Scientist: The target is the ribonuclease E inhibitor RraB: MTQTLNRLRKLQITDDEELKLEYFFYTNTQNKAAQLAAEMEKLHYTVKHGVSAGDKNLFIVTGWTTRMKMSDEIVRKWTNKMCETGYIFDCEFDGWETNPDQDDSE

The starting minibinder is: MRKFKIDENDELIAEYDSEEYGYRVELYEHKDTGAIGVLIYDPKGNLLREIEVFSAVRNLYDLAARLIEEARRRQ

Modelled complex:
Amino acid sequence: MTQTLNRLRKLQITDDEELKLEYFFYTNTQNKAAQLAAEMEKLHYTVKHGVSAGDKNLFIVTGWTTRMKMSDEIVRKWTNKMCETGYIFDCEFDGWETNPDQDDSE
Amino acid sequence: MRKFKIDENDELIAEYDSEEYGYRVELYEHKDTGAIGVLIYDPKGNLLREIEVFSAVRNLYDLAARLIEEARRRQ
């Protein structure tokens, strides 16, 4: 988490820059994935769920957040919230990624 | 846009082939920055896209599948 932000800082992404984060959760049933997806929609995130391409025994929940500042505190709090939400819905928060050159068309 | 040239500082960490569509994705980790370099090849082996992303996930296979779909839509 913090190491990923350090890598963004090496590419000169500042604390004030706002980016969308692509998030990833995994779970073992379609119903759990669908329930988490509905929760992500309440946050105004884009979301898709279905069978994982990497493991047919898993269901993925993935999408993009709204824009947020890339400060260590904001991302850390968001990560903790994702972990807590995953725990509530029995979905494992696997992490996030972002593209510093993203645009709004996504 | 960031520099995309693969060199000895990059390490191949994953490959994904779409046999149905013939696209191929290679994922490299930049030793200096830790960012993920993504190279997408079309069915003829031409380099179609090259982008840099940040990932802290074990789900690189699902990420690669999404990137292939995105590249197809831009064709």
């Amino acid at each position: 988490m913090t190491q990923t932000l350090n890598r963004l800082r090496k590419l000169q992404i500042t604390d004030d820059e706002e980016l969308k984060l692509e998030y990833f959760f995994y779970t073992n049933t379609q119903n759990k994935a669908a329930q988490l997806a509905a929760e992500m929609e309440k946050l105004h995130y884009t979301v898709k769920h279905g069978v994982s391409a990497g493991d047919k025994n898993l269901f993925i929940v993935t999408g993009w957040t709204t824009r947020m500042k890339m400060s260590d505190e904001i991302v850390r709090k968001w990560t903790n919230k994702m972990c807590e939400t995953g725990y509530i819905f029995d979905c494992e928060f696997d992490g996030w990624e972002t593209n510093p050159d993203q645009d709004d068309s996504e | 846009m960031r520099k995309f040239k693969i060199d000895e500082n990059d390490e191949l960490i994953a490959e994904y082939d779409s046999e149905e569509y013939g696209y191929r994705v290679e994922l490299y980790e930049h030793k200096d920055t830790g960012a993920i370099g993504v190279l997408i090849y079309d069915p003829k082996g031409n380099l179609l896209r090259e982008i840099e992303v940040f990932s802290a996930v074990r789900n690189l296979y699902d990420l690669a599948a999404r990137l292939i779909e995105e590249a197809r839509r831009r064709q």

Colleague: All structures and binding effects here are model predictions, and experiments might show something different.

Scientist: What does E52V+V53I+N59H do, in the binder's fourth strand and the following loop?

Colleague: It scores below the starting design, which remains the baseline. Neither can be placed reliably on the target, so contacts offer no explanation.

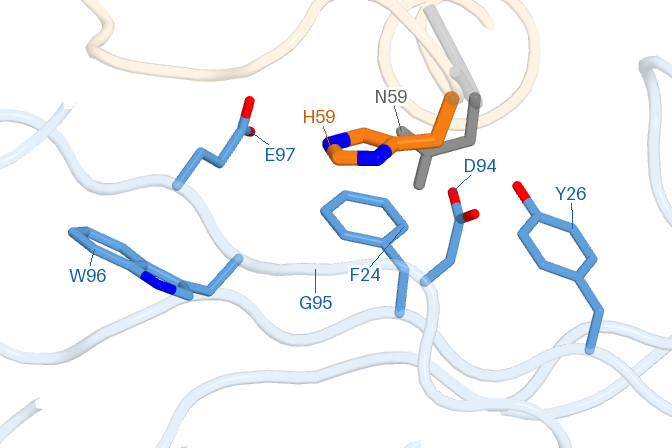
N59H near target Phe24, Tyr26 and Asp94 to Glu97, with the old side chain gray, the new one orange and target residues blue. These views use one predicted model apiece and draw its polar contacts as dashes; the discussion ignores those that don't recur across predictions.

Scientist: How about V57F+L63R, in that loop and the helix?

Colleague: Predicted affinity decreases. The loop gains an aromatic ring and the helix a charge, but the binding position stays too uncertain to blame either.

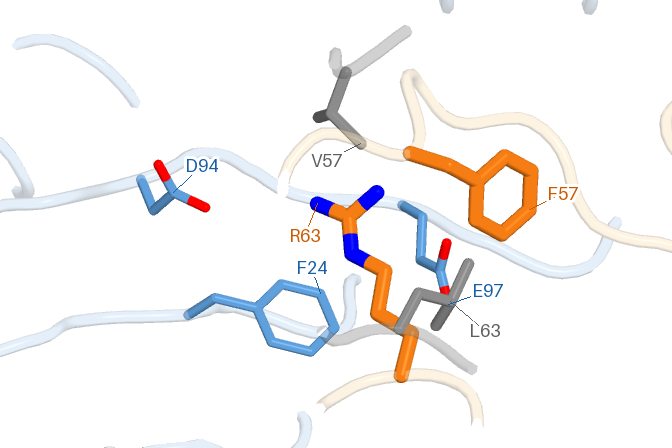
V57F+L63R near target Phe24, Asp94 and Glu97, with the old binder laid onto the new pose.

Scientist: And E29R+V57L, in the second strand and the loop?

Colleague: That is predicted to bind more tightly and becomes the baseline. A well-defined pose appears, with binder Leu57 nestled against target Phe24, Asp94, Gly95 and Trp96. Leucine reaches farther than valine, which plausibly suits this partly aromatic patch. Binder Arg29 makes no lasting contact, though its contribution can't be separated out.

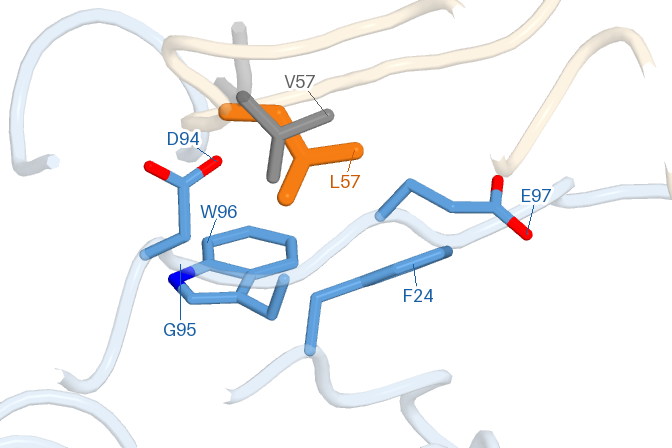
V57L beside target Phe24, Asp94, Gly95, Trp96 and Glu97.

Scientist: What happens with L57M+R66K, in the loop and helix?

Colleague: It scores far below the baseline, and the pose becomes uncertain. In the baseline, binder Arg66 forms salt bridges with target Glu22 and Glu97. Lysine keeps the charge but may bridge two carboxylates less well, while flexible methionine may fit leucine's patch less snugly.

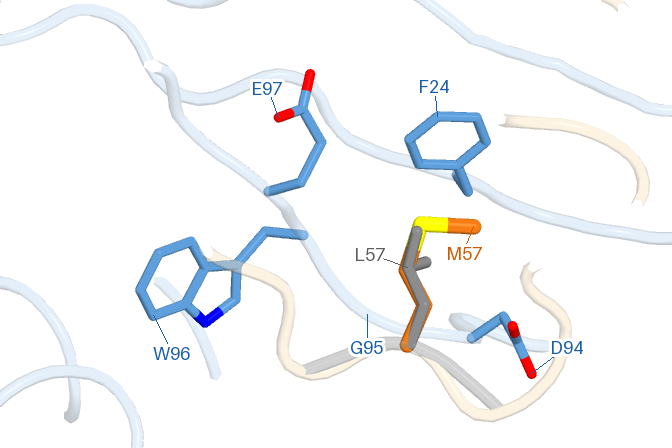
L57M beside target Phe24, Asp94, Gly95, Trp96 and Glu97.

Scientist: What about R2Y+S55E+L57I?

Colleague: The calculation disfavors it, again without a dependable pose. Near the binder's N-terminus, tyrosine can't reproduce Arg2's salt bridge to target Asp101. Glutamate puts negative charge where strand residue Ser55 grazed target Glu97, and isoleucine branches differently from Leu57. Any of these could be responsible.

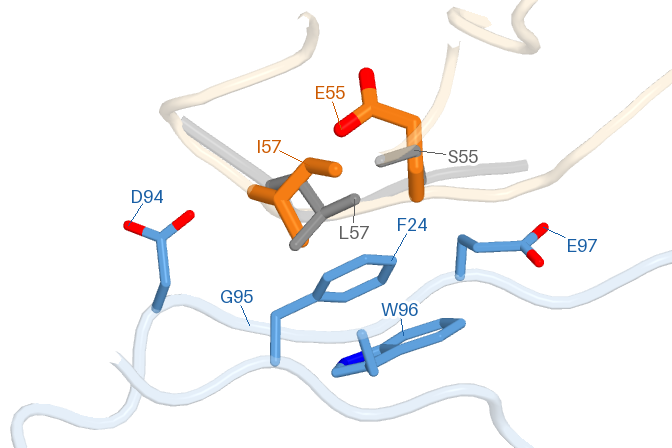
L57I and S55E near target Phe24 and Asp94 to Glu97.

Scientist: How does A14F+V53M+A56V fare, all in strands?

Colleague: Predicted affinity increases greatly, making this the baseline. Binder Val56 keeps alanine's backbone hydrogen bonding and contact with target Trp96, and also reaches Thr4. Where binder Val53 only brushed the target, Met53 lies along Glu97 and Asn99. Binder Phe14, like the alanine it replaces, has no consistent contact. Fuller packing along the paired strand probably outweighs losses elsewhere, including binder Arg2's salt bridge.

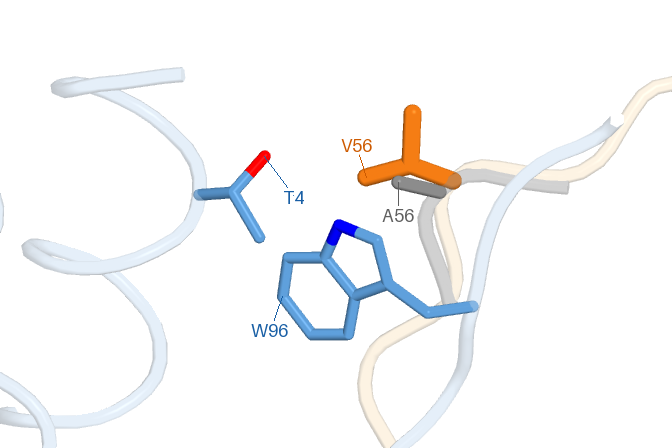
A56V beside target Thr4 and Trp96.

Scientist: What does I6K+E52V+R58H do?

Colleague: It is computed to be favorable and is carried forward. In the binder's loop, Arg58 had salt bridges to target Glu92 and Asp94. His58 trades those for close contact and hydrogen bonds with both the side chain and backbone of Asp94, perhaps a more precise fit. Binder Val52 touches target Leu11 more lightly than glutamate did, and position 6 stays off the interface. The binder's N-terminus also engages target Asp101 and Asp104, so the credit is hard to assign.

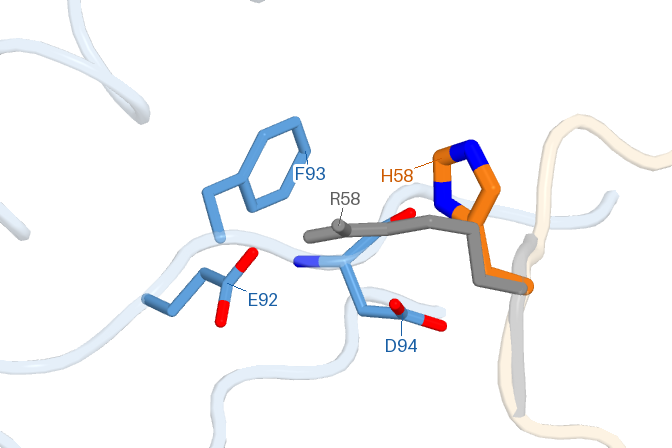
R58H beside target Glu92, Phe93 and Asp94.

Scientist: And F54L+D62E, in the fourth strand and helix?

Colleague: That is predicted to bind much more weakly, with no clear placement. In the baseline, binder Phe54 rests among target Arg7, Leu8, Leu11 and Pro100. Binder Asp62 hydrogen-bonds to target Tyr26, Ser52 and the Ala53 backbone. Leucine may underfill the first site, and glutamate may overshoot the second.

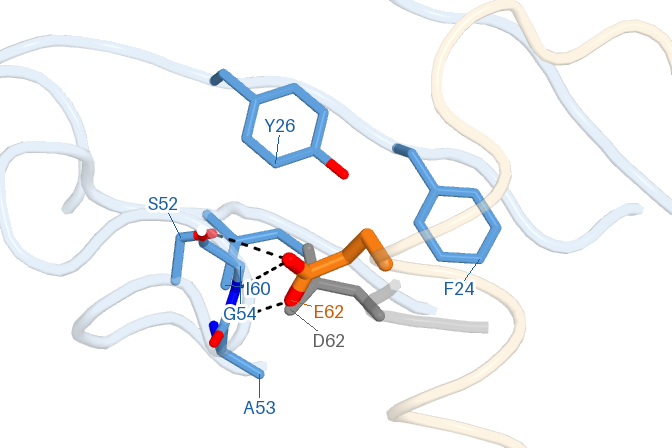
D62E among target Phe24, Tyr26, Ser52, Ala53, Gly54 and Ile60.

Scientist: How about V52F+F54A+L57K?

Colleague: It is strongly disfavored by the calculation, and the pose is unresolved. Alanine removes binder Phe54's ring, and lysine brings charge to Leu57's spot beside target Phe24 and Trp96. A new ring at binder position 52, previously only a glancing contact, doesn't rescue the combination.

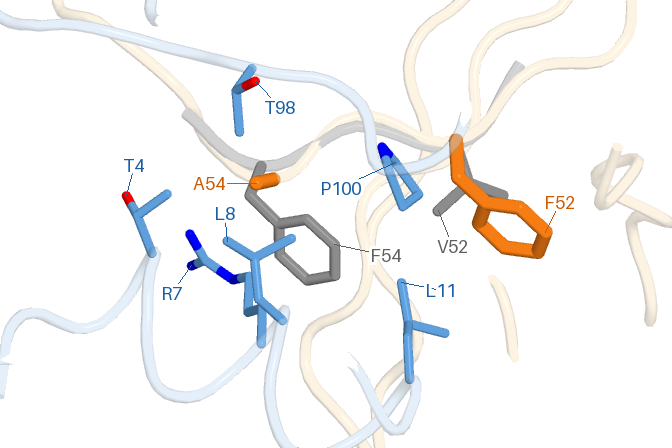
F54A and V52F near target Thr4, Arg7, Leu8, Leu11, Thr98 and Pro100.

Scientist: What comes of F54R+V56S+H58R?

Colleague: Predicted affinity decreases sharply. Binder Arg54 leaves phenylalanine's site for target Phe24 and a salt bridge with Glu97, losing the backbone pairing with Thr98. Binder Ser56 loses valine's packing and its backbone bond to target Trp96. Arg58 regains its salt bridges, but added ion pairs apparently can't replace a well-seated strand.

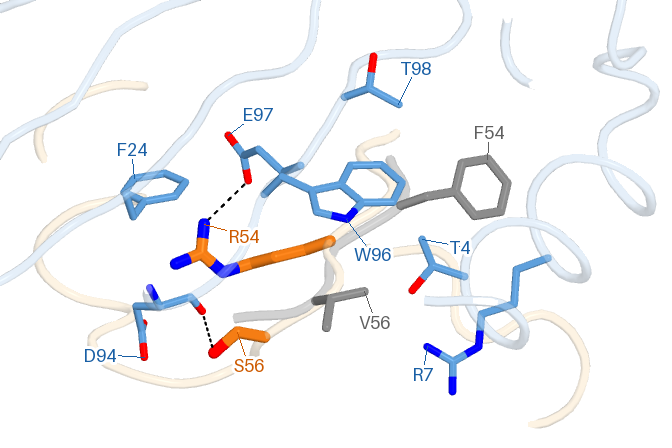
F54R and V56S near target Arg7, Phe24, Asp94, Trp96, Glu97 and Thr98.

Scientist: And M53A+N59V+R74Q, across strand, loop and helix?

Colleague: It scores well below the baseline and has no trustworthy pose. In the baseline, binder Met53 lies against target Glu97, Asn59 meets target Tyr26 and Asp94, and Arg74 pairs with target Glu106. Alanine shortens the first, branched valine might distort the loop, and glutamine removes the charge.

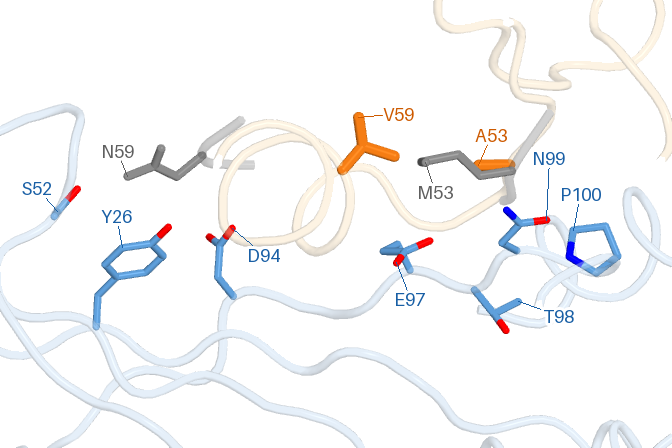
M53A and N59V near target Tyr26, Asp94, Glu97 and Asn99, with the variant laid onto the earlier design's pose.

Scientist: What about F54Y+V56I+R74L?

Colleague: Predicted affinity is essentially unchanged, so the baseline stays. Binder Tyr54 keeps target Leu8, Leu11 and Pro100, though not Arg7. Binder Ile56 keeps target Met1 and Thr4 but loses packing with Trp96. Both preserve their backbone bonds, probably because they resemble the residues they replace. Binder Leu74 gives up the salt bridge to target Glu106, suggesting it is dispensable.

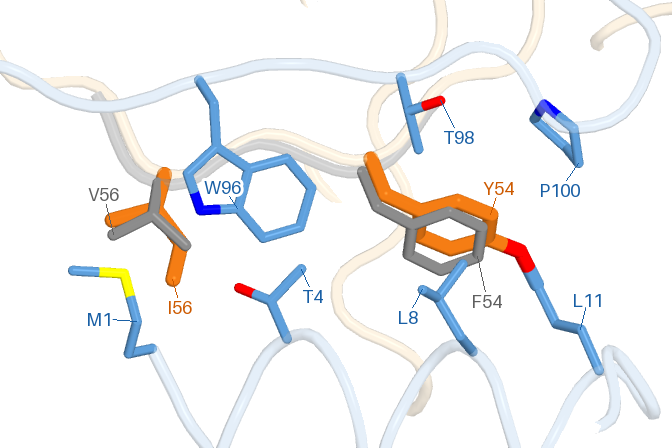
F54Y and V56I near target Met1, Thr4, Leu8, Leu11, Trp96, Thr98 and Pro100.

Scientist: How does I51E+D62E do, in the fourth strand and helix?

Colleague: It is computed to be very unfavorable. Binder Glu62 still bonds to target Ser52, but loses aspartate's hydrogen bonds to Tyr26 and Ala53 and its contacts with Phe24 and Ile60. It reaches the Gly54 and Asp55 backbone instead. Binder position 51 loses only a faint touch on target Asn99. Both trials containing D62E fare badly, so side-chain length likely matters, although neither isolates it.

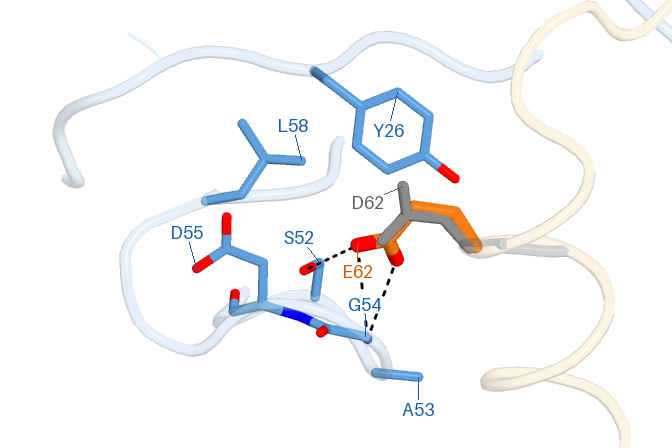
D62E near target Tyr26, Ser52, Ala53, Gly54, Asp55 and Leu58, with the old binder laid onto the new pose.

Scientist: What does R2K+A35E+R66Y give?

Colleague: A design predicted to bind far more weakly. Binder Tyr66 finds target Phe24, Lys48, Ile60 and Thr62, but gives up arginine's salt bridges to Glu22 and Glu97. Binder Lys2 loses arginine's hold on target Pro100 and Asp101, while Glu35, in the third strand, only skims target Arg7 and Leu11. The new packing seems a poor exchange for the lost charge pairs.

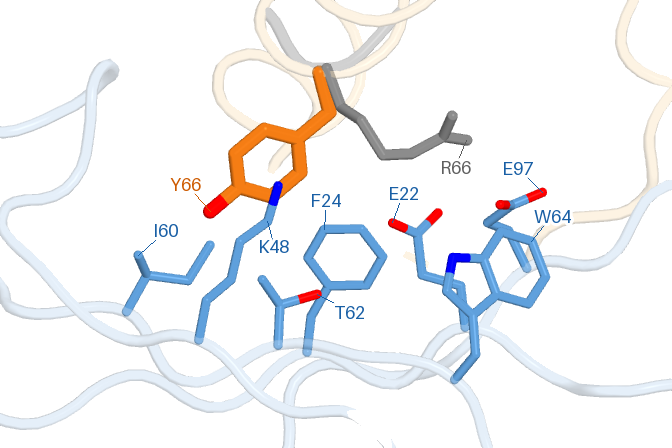
R66Y near target Glu22, Phe24, Lys48, Ile60, Thr62, Trp64 and Glu97.

Scientist: And R2P+I51N+Y61M?

Colleague: The calculation strongly disfavors it. Binder Pro2, with neither a charge nor a backbone NH, loses Arg2's bonds to target Asp101, and binder Met1 lets go of target Asp104. Binder Asn51 remains marginal, and Met61 in the helix touches target Gly54 as tyrosine did. The loosened N-terminus is a plausible cause.

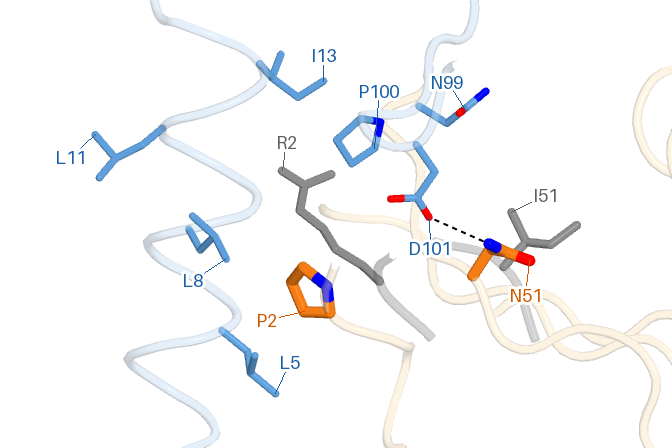
R2P and I51N near target Leu8, Leu11, Asn99, Pro100 and Asp101.

Scientist: What happens with F54L+N59K+R66H?

Colleague: Predicted affinity decreases substantially, and the binder shifts. Its Leu54 keeps the backbone bond to target Thr98 but none of phenylalanine's packing. Binder His66 has just a hydrogen bond to target Glu22 in place of arginine's salt bridges, while Lys59 retains asparagine's contacts. That points toward positions 54 and 66 without separating them.

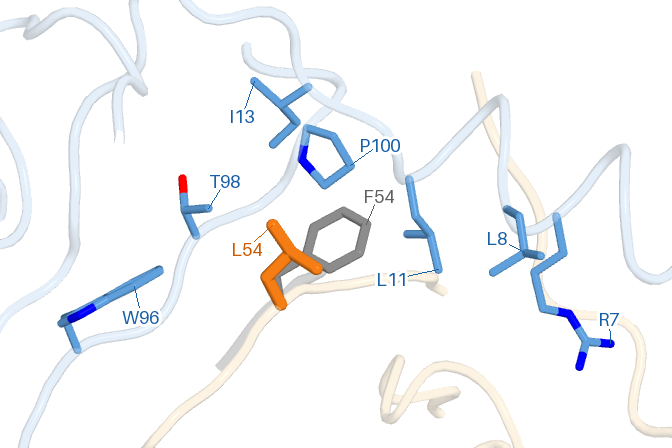
F54L near target Arg7, Leu8, Leu11, Ile13, Trp96, Thr98 and Pro100.

Scientist: Which design is best overall?

Colleague: The one carrying I6K+A14F+E29R+E52V+V53M+A56V+V57L+R58H, which scores far above the start and has a well-defined predicted interface: MRKFKKDENDELIFEYDSEEYGYRVELYRHKDTGAIGVLIYDPKGNLLREIVMFSVLHNLYDLAARLIEEARRRQ

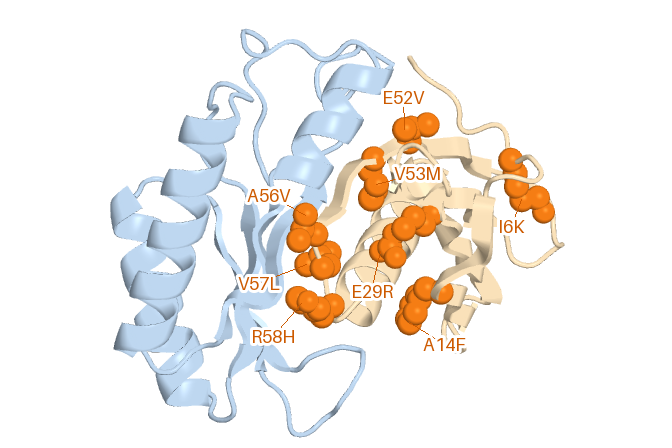
The final complex, with the target pale blue, the binder pale orange and side chains that differ from the start as orange spheres.

Scientist: So what does this target want from a binder?

Colleague: The predictions favor a strand whose backbone pairs with target Trp96 and Thr98, carrying nonpolar side chains. On the binder, that means phenylalanine or tyrosine at 54 against target Leu8, Leu11 and Pro100, valine or isoleucine at 56, and methionine at 53. In the following loop, they favor Leu57 against target Phe24 and Trp96, and His58 at target Asp94.

Around that core, they favor a short aspartate at binder position 62 for target Tyr26 and Ser52, Arg66 for target Glu22 and Glu97, and Arg2 for target Asp101. Binder Arg74 looks optional.

They disfavor nonaromatic residues at 54, polar ones at 56 or 57, glutamate at 62, and replacing Arg2 or Arg66, even with lysine. Because the mutations came in groups, each preference is an inference.